Fitting a minibinder to the loops of a cupredoxin-like domain

The surface we are looking at is a patch of loops on an EfeO-type cupredoxin-like domain-containing protein from Cyanophyceae. Part of the patch is acidic, and part is made of rings and hydrophobic side chains. A helical minibinder of 70 residues covers it. All the structures and binding effects here come from computation, and none from experiment.

Here is the target: MNQPKVTTNKPLESEKVSTQKANANVKIHNFKFEPTTLKINVGETVKFANSDEEPHTVTATDGSFDSKALDTEEAWTHTFAKSGTFPYICAIHPFMKGTVTVTSAGGNERKNET

And here is the starting binder: EEEEIDEEDFDNIENEEDLKAAYRKIVEKAGGPGISREQVDKFAAYYWKKYKGDKRKIKRSLRRFKKAIR

The two are predicted to dock like this:
Amino acid sequence: MNQPKVTTNKPLESEKVSTQKANANVKIHNFKFEPTTLKINVGETVKFANSDEEPHTVTATDGSFDSKALDTEEAWTHTFAKSGTFPYICAIHPFMKGTVTVTSAGGNERKNET
Amino acid sequence: EEEEIDEEDFDNIENEEDLKAAYRKIVEKAGGPGISREQVDKFAAYYWKKYKGDKRKIKRSLRRFKKAIR
Repeated sequence: MNQPKVTTNKPLESEKVSTQKANANVKIHNFKFEPTTLKINVGETVKFANSDEEPHTVTATDGSFDSKALDTEEAWTHTFAKSGTFPYICAIHPFMKGTVTVTSAGGNERKNET
Repeated sequence: EEEEIDEEDFDNIENEEDLKAAYRKIVEKAGGPGISREQVDKFAAYYWKKYKGDKRKIKRSLRRFKKAIR
């Protein structure tokens, strides 16, 4: 007797375009990174844009990236070439924290999110 | 019971040490959320140099910071 197979799954998860290099944004606004936690795939580029009057930085706590000071309306882009979790701060305002979680291409449960 | 804002301190920033003291007070009133005195002093010094003593920009930045951190 075969095992019953439930017809499952909607169409592929998305209809959207994939494979864009600069496809994620973090807004720096009111002393916060928005979104505070960002999930991307390896090879994707994130744009960090400062909307505050105060200068801010995007500085990885492990030293892997540092935008230096971004003045009002300045933006900085970074391409994440390695998978992993990258906590970062504003070095001027160290209470401002964010995280980029970078998943390997292919999507083999390298990432736990809930 | 407690005064939420010491805005007169924001009006009396005449040197880098005054700015450090103002930022420290803001952090302490917010409960000191994982930011050290050394970190506070560093960014206050950065602001003092960046704004070149422009009291209007300094005061605005103190108010915005206080609102954001509480």

The binder's third helix lies against the target's Pro55, Ile92, His93 and Pro94. Its fourth helix faces the target's Phe31, Phe95 and the acidic run of Asp52, Glu53 and Glu54. Each variant is built on the running best and compared with it.

We begin with Y46W, in the third helix, where the tyrosine rests on the target's Pro55 and Ile92. The predicted grip tightens, and we keep the change. The tryptophan retains only the proline contact, but the binder's loop residues Gly34 and Ile35 now reach target Phe95. The benefit may come from how the surrounding interface settles.

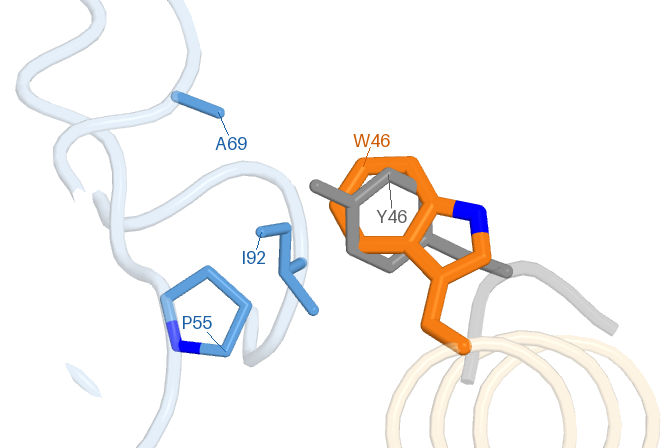
Y46W beside target Pro55, Ala69 and Ile92, with the old side chain gray, the new one orange and target residues blue. In every panel, a dashed line is a polar contact in that particular model; some don't hold up in repeat predictions, and the text doesn't count them.

D6F replaces a first-helix aspartate that has no lasting contact with the target. Modelled engagement falls, so we drop it. The phenylalanine finds no partner either, yet the binder shifts and its loop leaves target Phe95. No direct contact explains that shift.

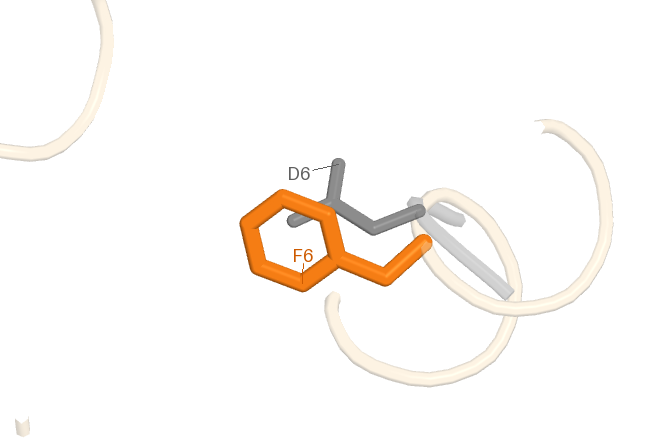
D6F, with the old binder laid onto the new pose and no target residue close enough to draw.

Q39D changes a third-helix glutamine that leans on target Pro94. Predicted affinity decreases. The aspartate still touches that proline, but binder Ile35 loses it, and binder Gly34 loses its backbone hydrogen bond to target Phe95. Perhaps the shorter, charged side chain unsettles the loop in this particular pose.

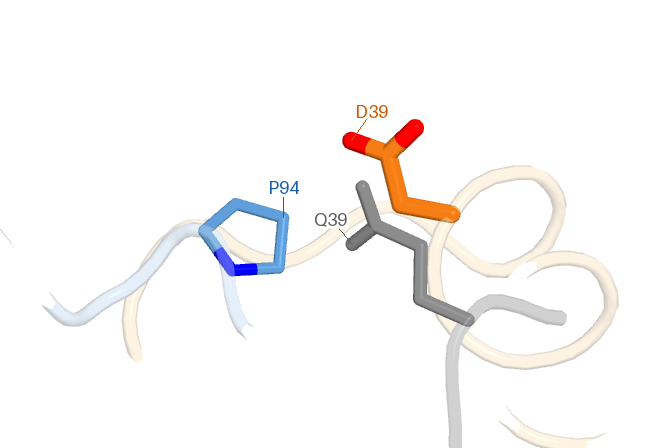
Q39D beside target Pro94.

Now take F43S, K50L and R64Y together. Binder Phe43 sits against target Glu54, Ile92 and His93, and binder Lys50 pairs with target Asp71. Binder Arg64, in the fourth helix, forms salt bridges with target Asp52 and Glu54 and also meets Asn30 and Phe31. The computed grip loosens sharply, and no reliable pose emerges. Removing a ring and two positive charges plausibly costs both packing and attraction.

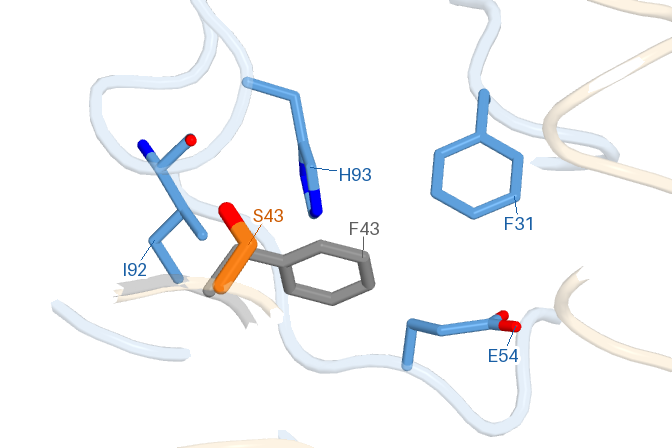
F43S laid onto the earlier pose, with target Phe31, Glu54, Ile92 and His93.

G34E, F43M and A45S alter the loop glycine bonded to target Phe95, that same phenylalanine, and a third-helix alanine with no steady contact. Predicted engagement is reduced. The methionine keeps target Ile92 and His93 but not Glu54, and the glutamate merely grazes Phe95. Glycine's flexibility may have allowed the backbone bond, though we cannot separate the changes.

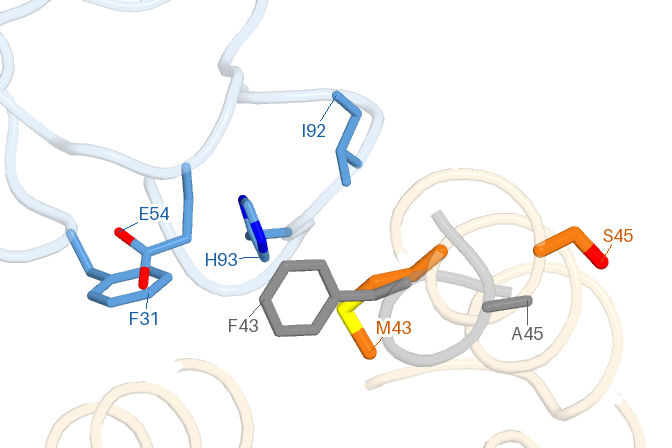
F43M and A45S with target Phe31, Glu54, Ile92 and His93.

Q39M, K50E and F65M replace the glutamine on target Pro94, the lysine paired with target Asp71, and a fourth-helix ring touching target Phe31 and Phe95. Computed affinity decreases. In a shifted pose, binder Met39 has no steady partner, while Met65 keeps both target rings and adds His93. Binder Glu50 now puts a negative charge near target Asp71, so repulsion is a likely contributor.

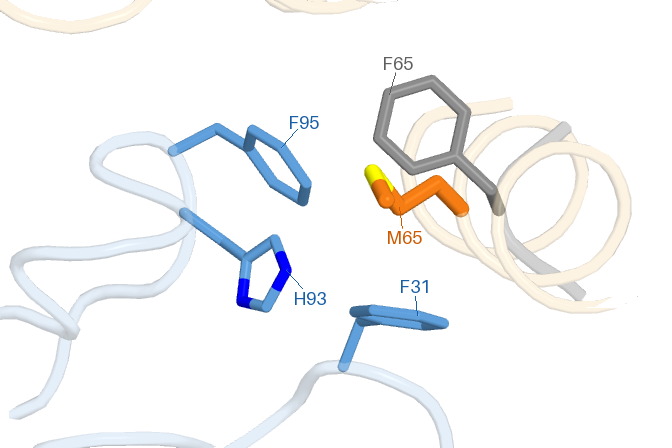
F65M with target Phe31, His93 and Phe95.

Among E8K, Y23F, K57H and K67R, only the fourth-helix Lys57 starts in contact, lying against target Glu53. The modelled grip loosens. The binder moves, and none of the new side chains holds the target steadily. Histidine is shorter than lysine and mostly neutral, which may suit this acidic edge less well.

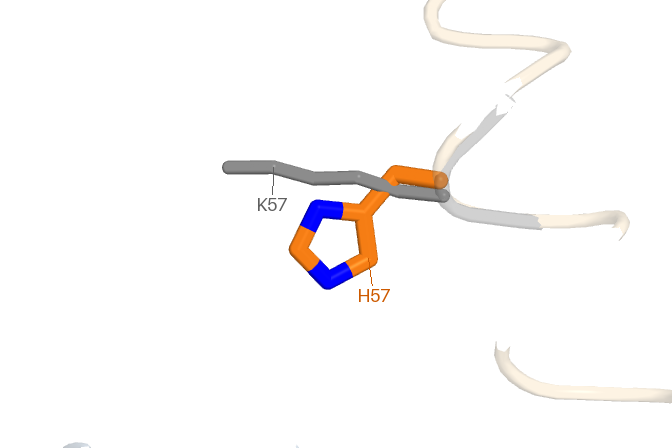
K57H, with the old binder laid onto the new pose and no target residue within drawing range.

Y47W, R64S and A68M change a third-helix tyrosine on target Glu54, the bridging arginine, and a fourth-helix alanine on target Phe31. Expected engagement drops steeply, and the binder cannot be placed with confidence. Serine cannot supply the arginine's salt bridges, and the two larger side chains may crowd the interface.

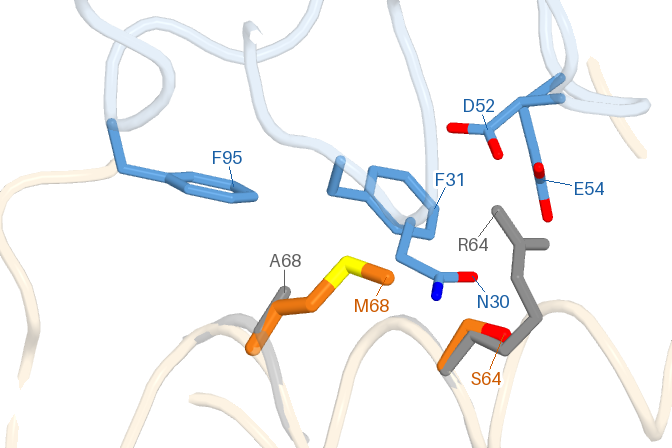
R64S and A68M laid onto the earlier pose, with target Asn30, Phe31, Asp52, Glu54 and Phe95.

K42I replaces a third-helix lysine with no regular target partner. Predicted affinity decreases. The isoleucine gains no partner of its own, and the backbone bond from binder Gly34 to target Phe95 disappears, so the cost appears to be indirect.

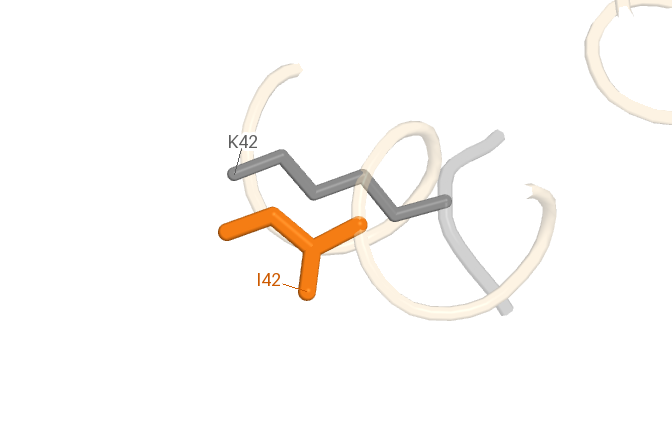
K42I, with no target residue near enough to show.

Q39V, K57H, R64L and F65W alter the binder's contacts with target Pro94, the acidic run, and the Phe31 and Phe95 rings. The predicted grip is much looser, with no dependable pose to inspect. Losing two positive charges opposite the acids is one plausible cause.

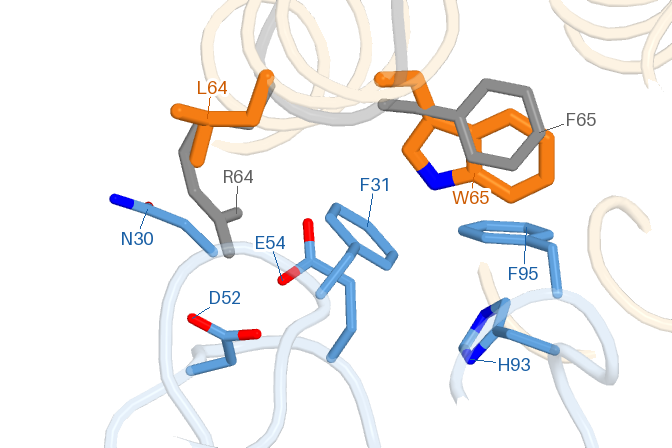
R64L and F65W laid onto the earlier pose, with target Asn30, Phe31, Asp52, Glu54, His93 and Phe95.

F43M, R64K and F65L exchange the binder's two interface phenylalanines and the arginine that bridges target Asp52 and Glu54. Computed engagement is reduced, and the pose is again uncertain. The charge and hydrophobic character are preserved, which suggests that shape also matters somewhere in this group.

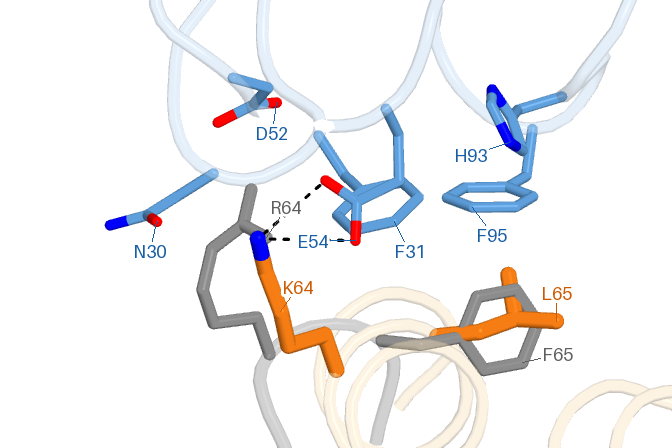
R64K and F65L with target Asn30, Phe31, Asp52, Glu54, His93 and Phe95.

Q39D, K42I and W46Y revisit the glutamine on target Pro94, the unengaged lysine, and the tryptophan on target Pro55. Predicted affinity increases, and this becomes the running best. The binder shifts so that its Asp39 meets target Phe95, its Ile42 meets Pro94, and its restored Tyr46 meets Ile92. Notice that Q39D and K42I each fared worse alone, with tryptophan at 46. These neighbors along the helix seem to depend on one another, perhaps because the new pose offers them different partners.

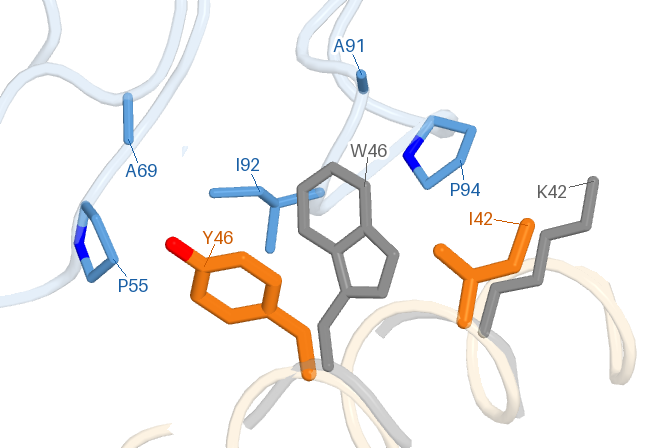
W46Y and K42I, with the old binder laid onto the new pose, beside target Pro55, Ala69, Ala91, Ile92 and Pro94.

D39Q, I42K, F43M and K50A undo two of those changes and also replace the ring now on target Ile92, His93 and Phe95 and a lysine that only brushes target Pro55. The modelled grip loosens greatly, leaving no trustworthy pose. Giving up the hydrophobic contact between binder Ile42 and target Pro94 may be part of the reason.

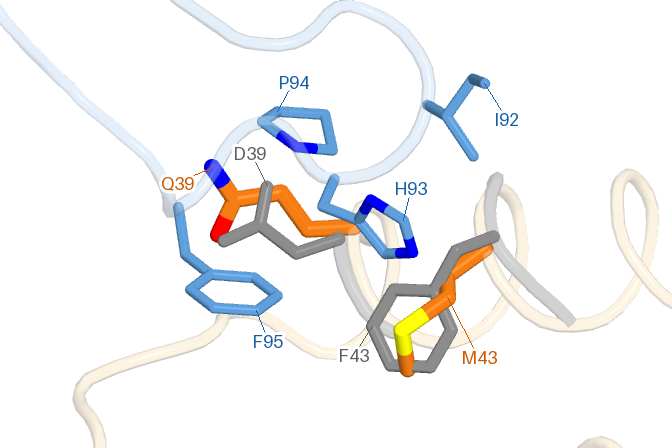
F43M and D39Q laid onto the earlier pose, with target Ile92, His93, Pro94 and Phe95.

Y47H replaces a tyrosine that lies against target Glu54 and His93 and hydrogen-bonds to the latter. Predicted engagement falls far below the running best. The histidine keeps both interactions with target His93 but no longer reaches Glu54. With these neighbors, the smaller ring may leave that glutamate poorly supported.

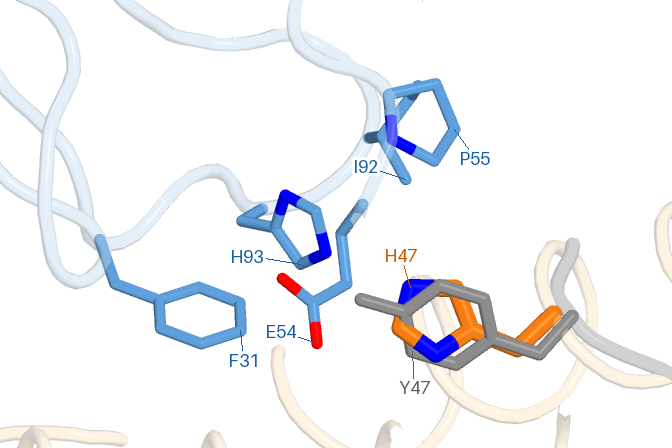
Y47H with target Phe31, Glu54, Pro55, Ile92 and His93.

I5E, F43M and Y47H change a first-helix isoleucine with no steady target contact, the ring on target Ile92, His93 and Phe95, and that same tyrosine. Computed affinity increases, and all three carry forward. Binder Met43 lies on target His93 and Phe95, binder His47 bonds to His93, and binder Ser61 gains a hydrogen bond to target Glu54. So a change that was costly alone is acceptable in company. A flexible methionine may let the histidine settle, although I5E could also contribute.

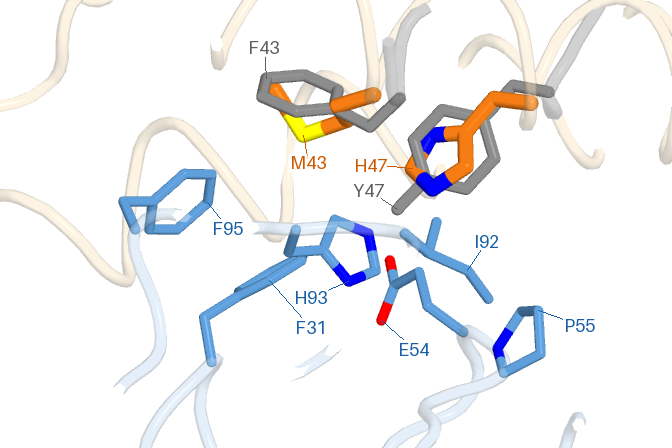
F43M and Y47H with target Phe31, Glu54, Pro55, Ile92, His93 and Phe95.

A68Q changes the alanine nestled against target Asn30 and Phe31. The expected grip loosens a great deal. The glutamine keeps only Phe31, and the bond from binder Ser61 to target Glu54 is lost. There is probably little room here for a long polar side chain.

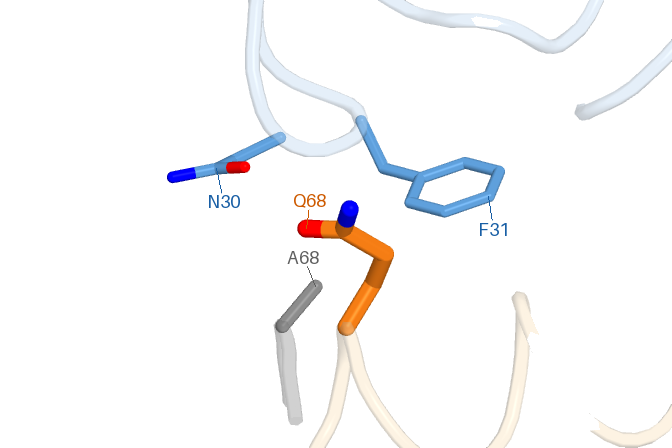
A68Q beside target Asn30 and Phe31.

S61L replaces that fourth-helix serine, the one bonded to target Glu54. Modelled engagement improves, and we keep the leucine. It presses against the same glutamate, whose side chain has a hydrocarbon stretch beneath its charge. Covering that stretch may be worth more than a hydrogen bond that water can also supply.

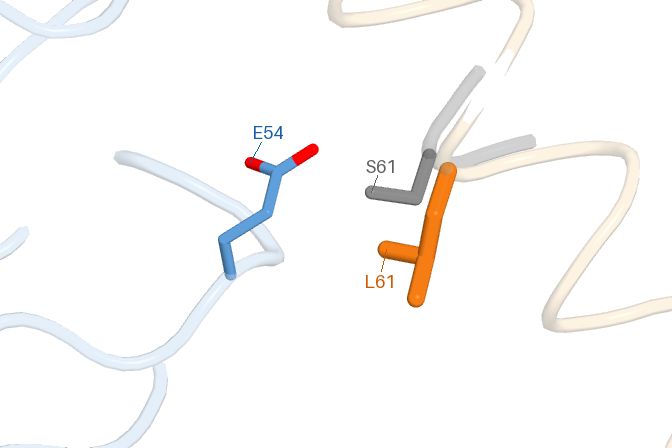
S61L beside target Glu54.

D39T, I42T, R64A and F65Y alter two residues on target Pro94, the arginine now paired with the whole acidic run, and the ring on target Phe31 and Phe95. Predicted affinity decreases sharply, and no clear pose is found. Lost salt bridges and added polarity against hydrophobic partners are both reasonable suspects.

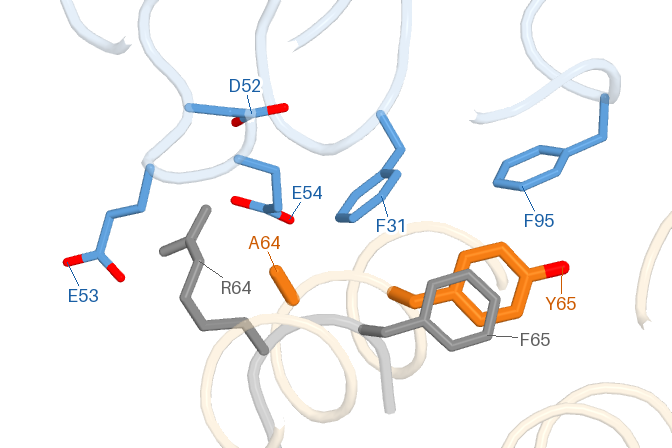
R64A and F65Y with target Phe31, Asp52, Glu53, Glu54 and Phe95.

N15S, A21R, G32A and I58L fall in the binder's loops and its second and fourth helices, all without steady target contacts. The computed grip tightens, and all four stay. The new residues do not engage the target either, but binder Lys57 and Leu61 now rest against target Glu53. A subtle adjustment of the fold is possible, though the contacts do not tell us which change matters.

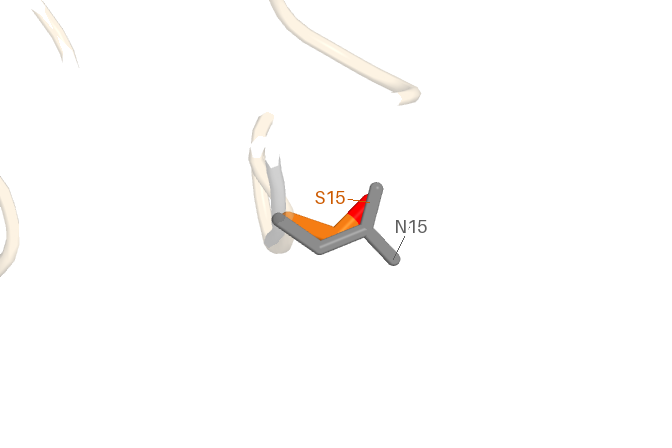
N15S, with no target residue close enough to draw.

That variant is the best overall, with a confidently modelled interface and predicted binding far better than at the start. It carries I5E, N15S, A21R, G32A, Q39D, K42I, F43M, Y47H, I58L and S61L.

Here is its sequence: EEEEEDEEDFDNIESEEDLKRAYRKIVEKAGAPGISREDVDIMAAYHWKKYKGDKRKLKRLLRRFKKAIR

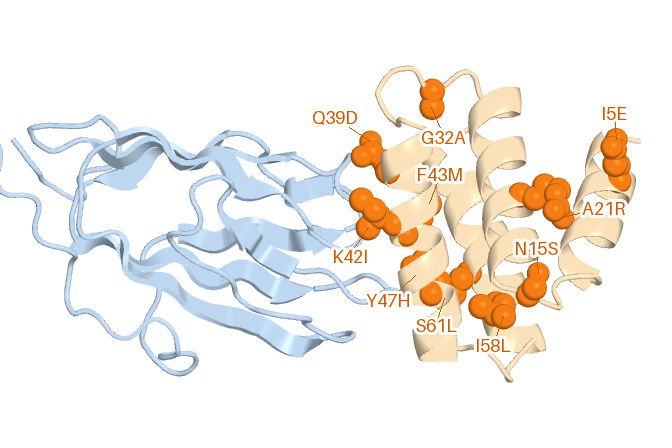
The whole final complex, with the target pale blue, the binder pale orange and side chains that differ from the start as orange spheres.

So what does this target want? Opposite its acids, the predictions favor positive charge: binder Arg64 at target Asp52 and Glu54, binder Lys57 and Arg60 at Glu53, and binder Lys50 at Asp71. A leucine at binder position 61 adds packing against the two glutamates. Every variant lacking Arg64 loses a reliable pose, although each carries other changes too.

Over the target's loop from Ile92 to Phe95, the predictions favor a matched set of binder residues: hydrophobic Ile35, Ile42 and Met43, aromatic Tyr46, a short Asp39, and His47 hydrogen-bonding to target His93. Against target Phe31, they favor the binder's Phe65 ring and a small Ala68. They argue against bulk at binder position 68, an acid at 50, and stripping positive charge from the fourth helix. They also caution against borrowing Asp39, Ile42 or His47 singly, since each is favored only in combination with other changes.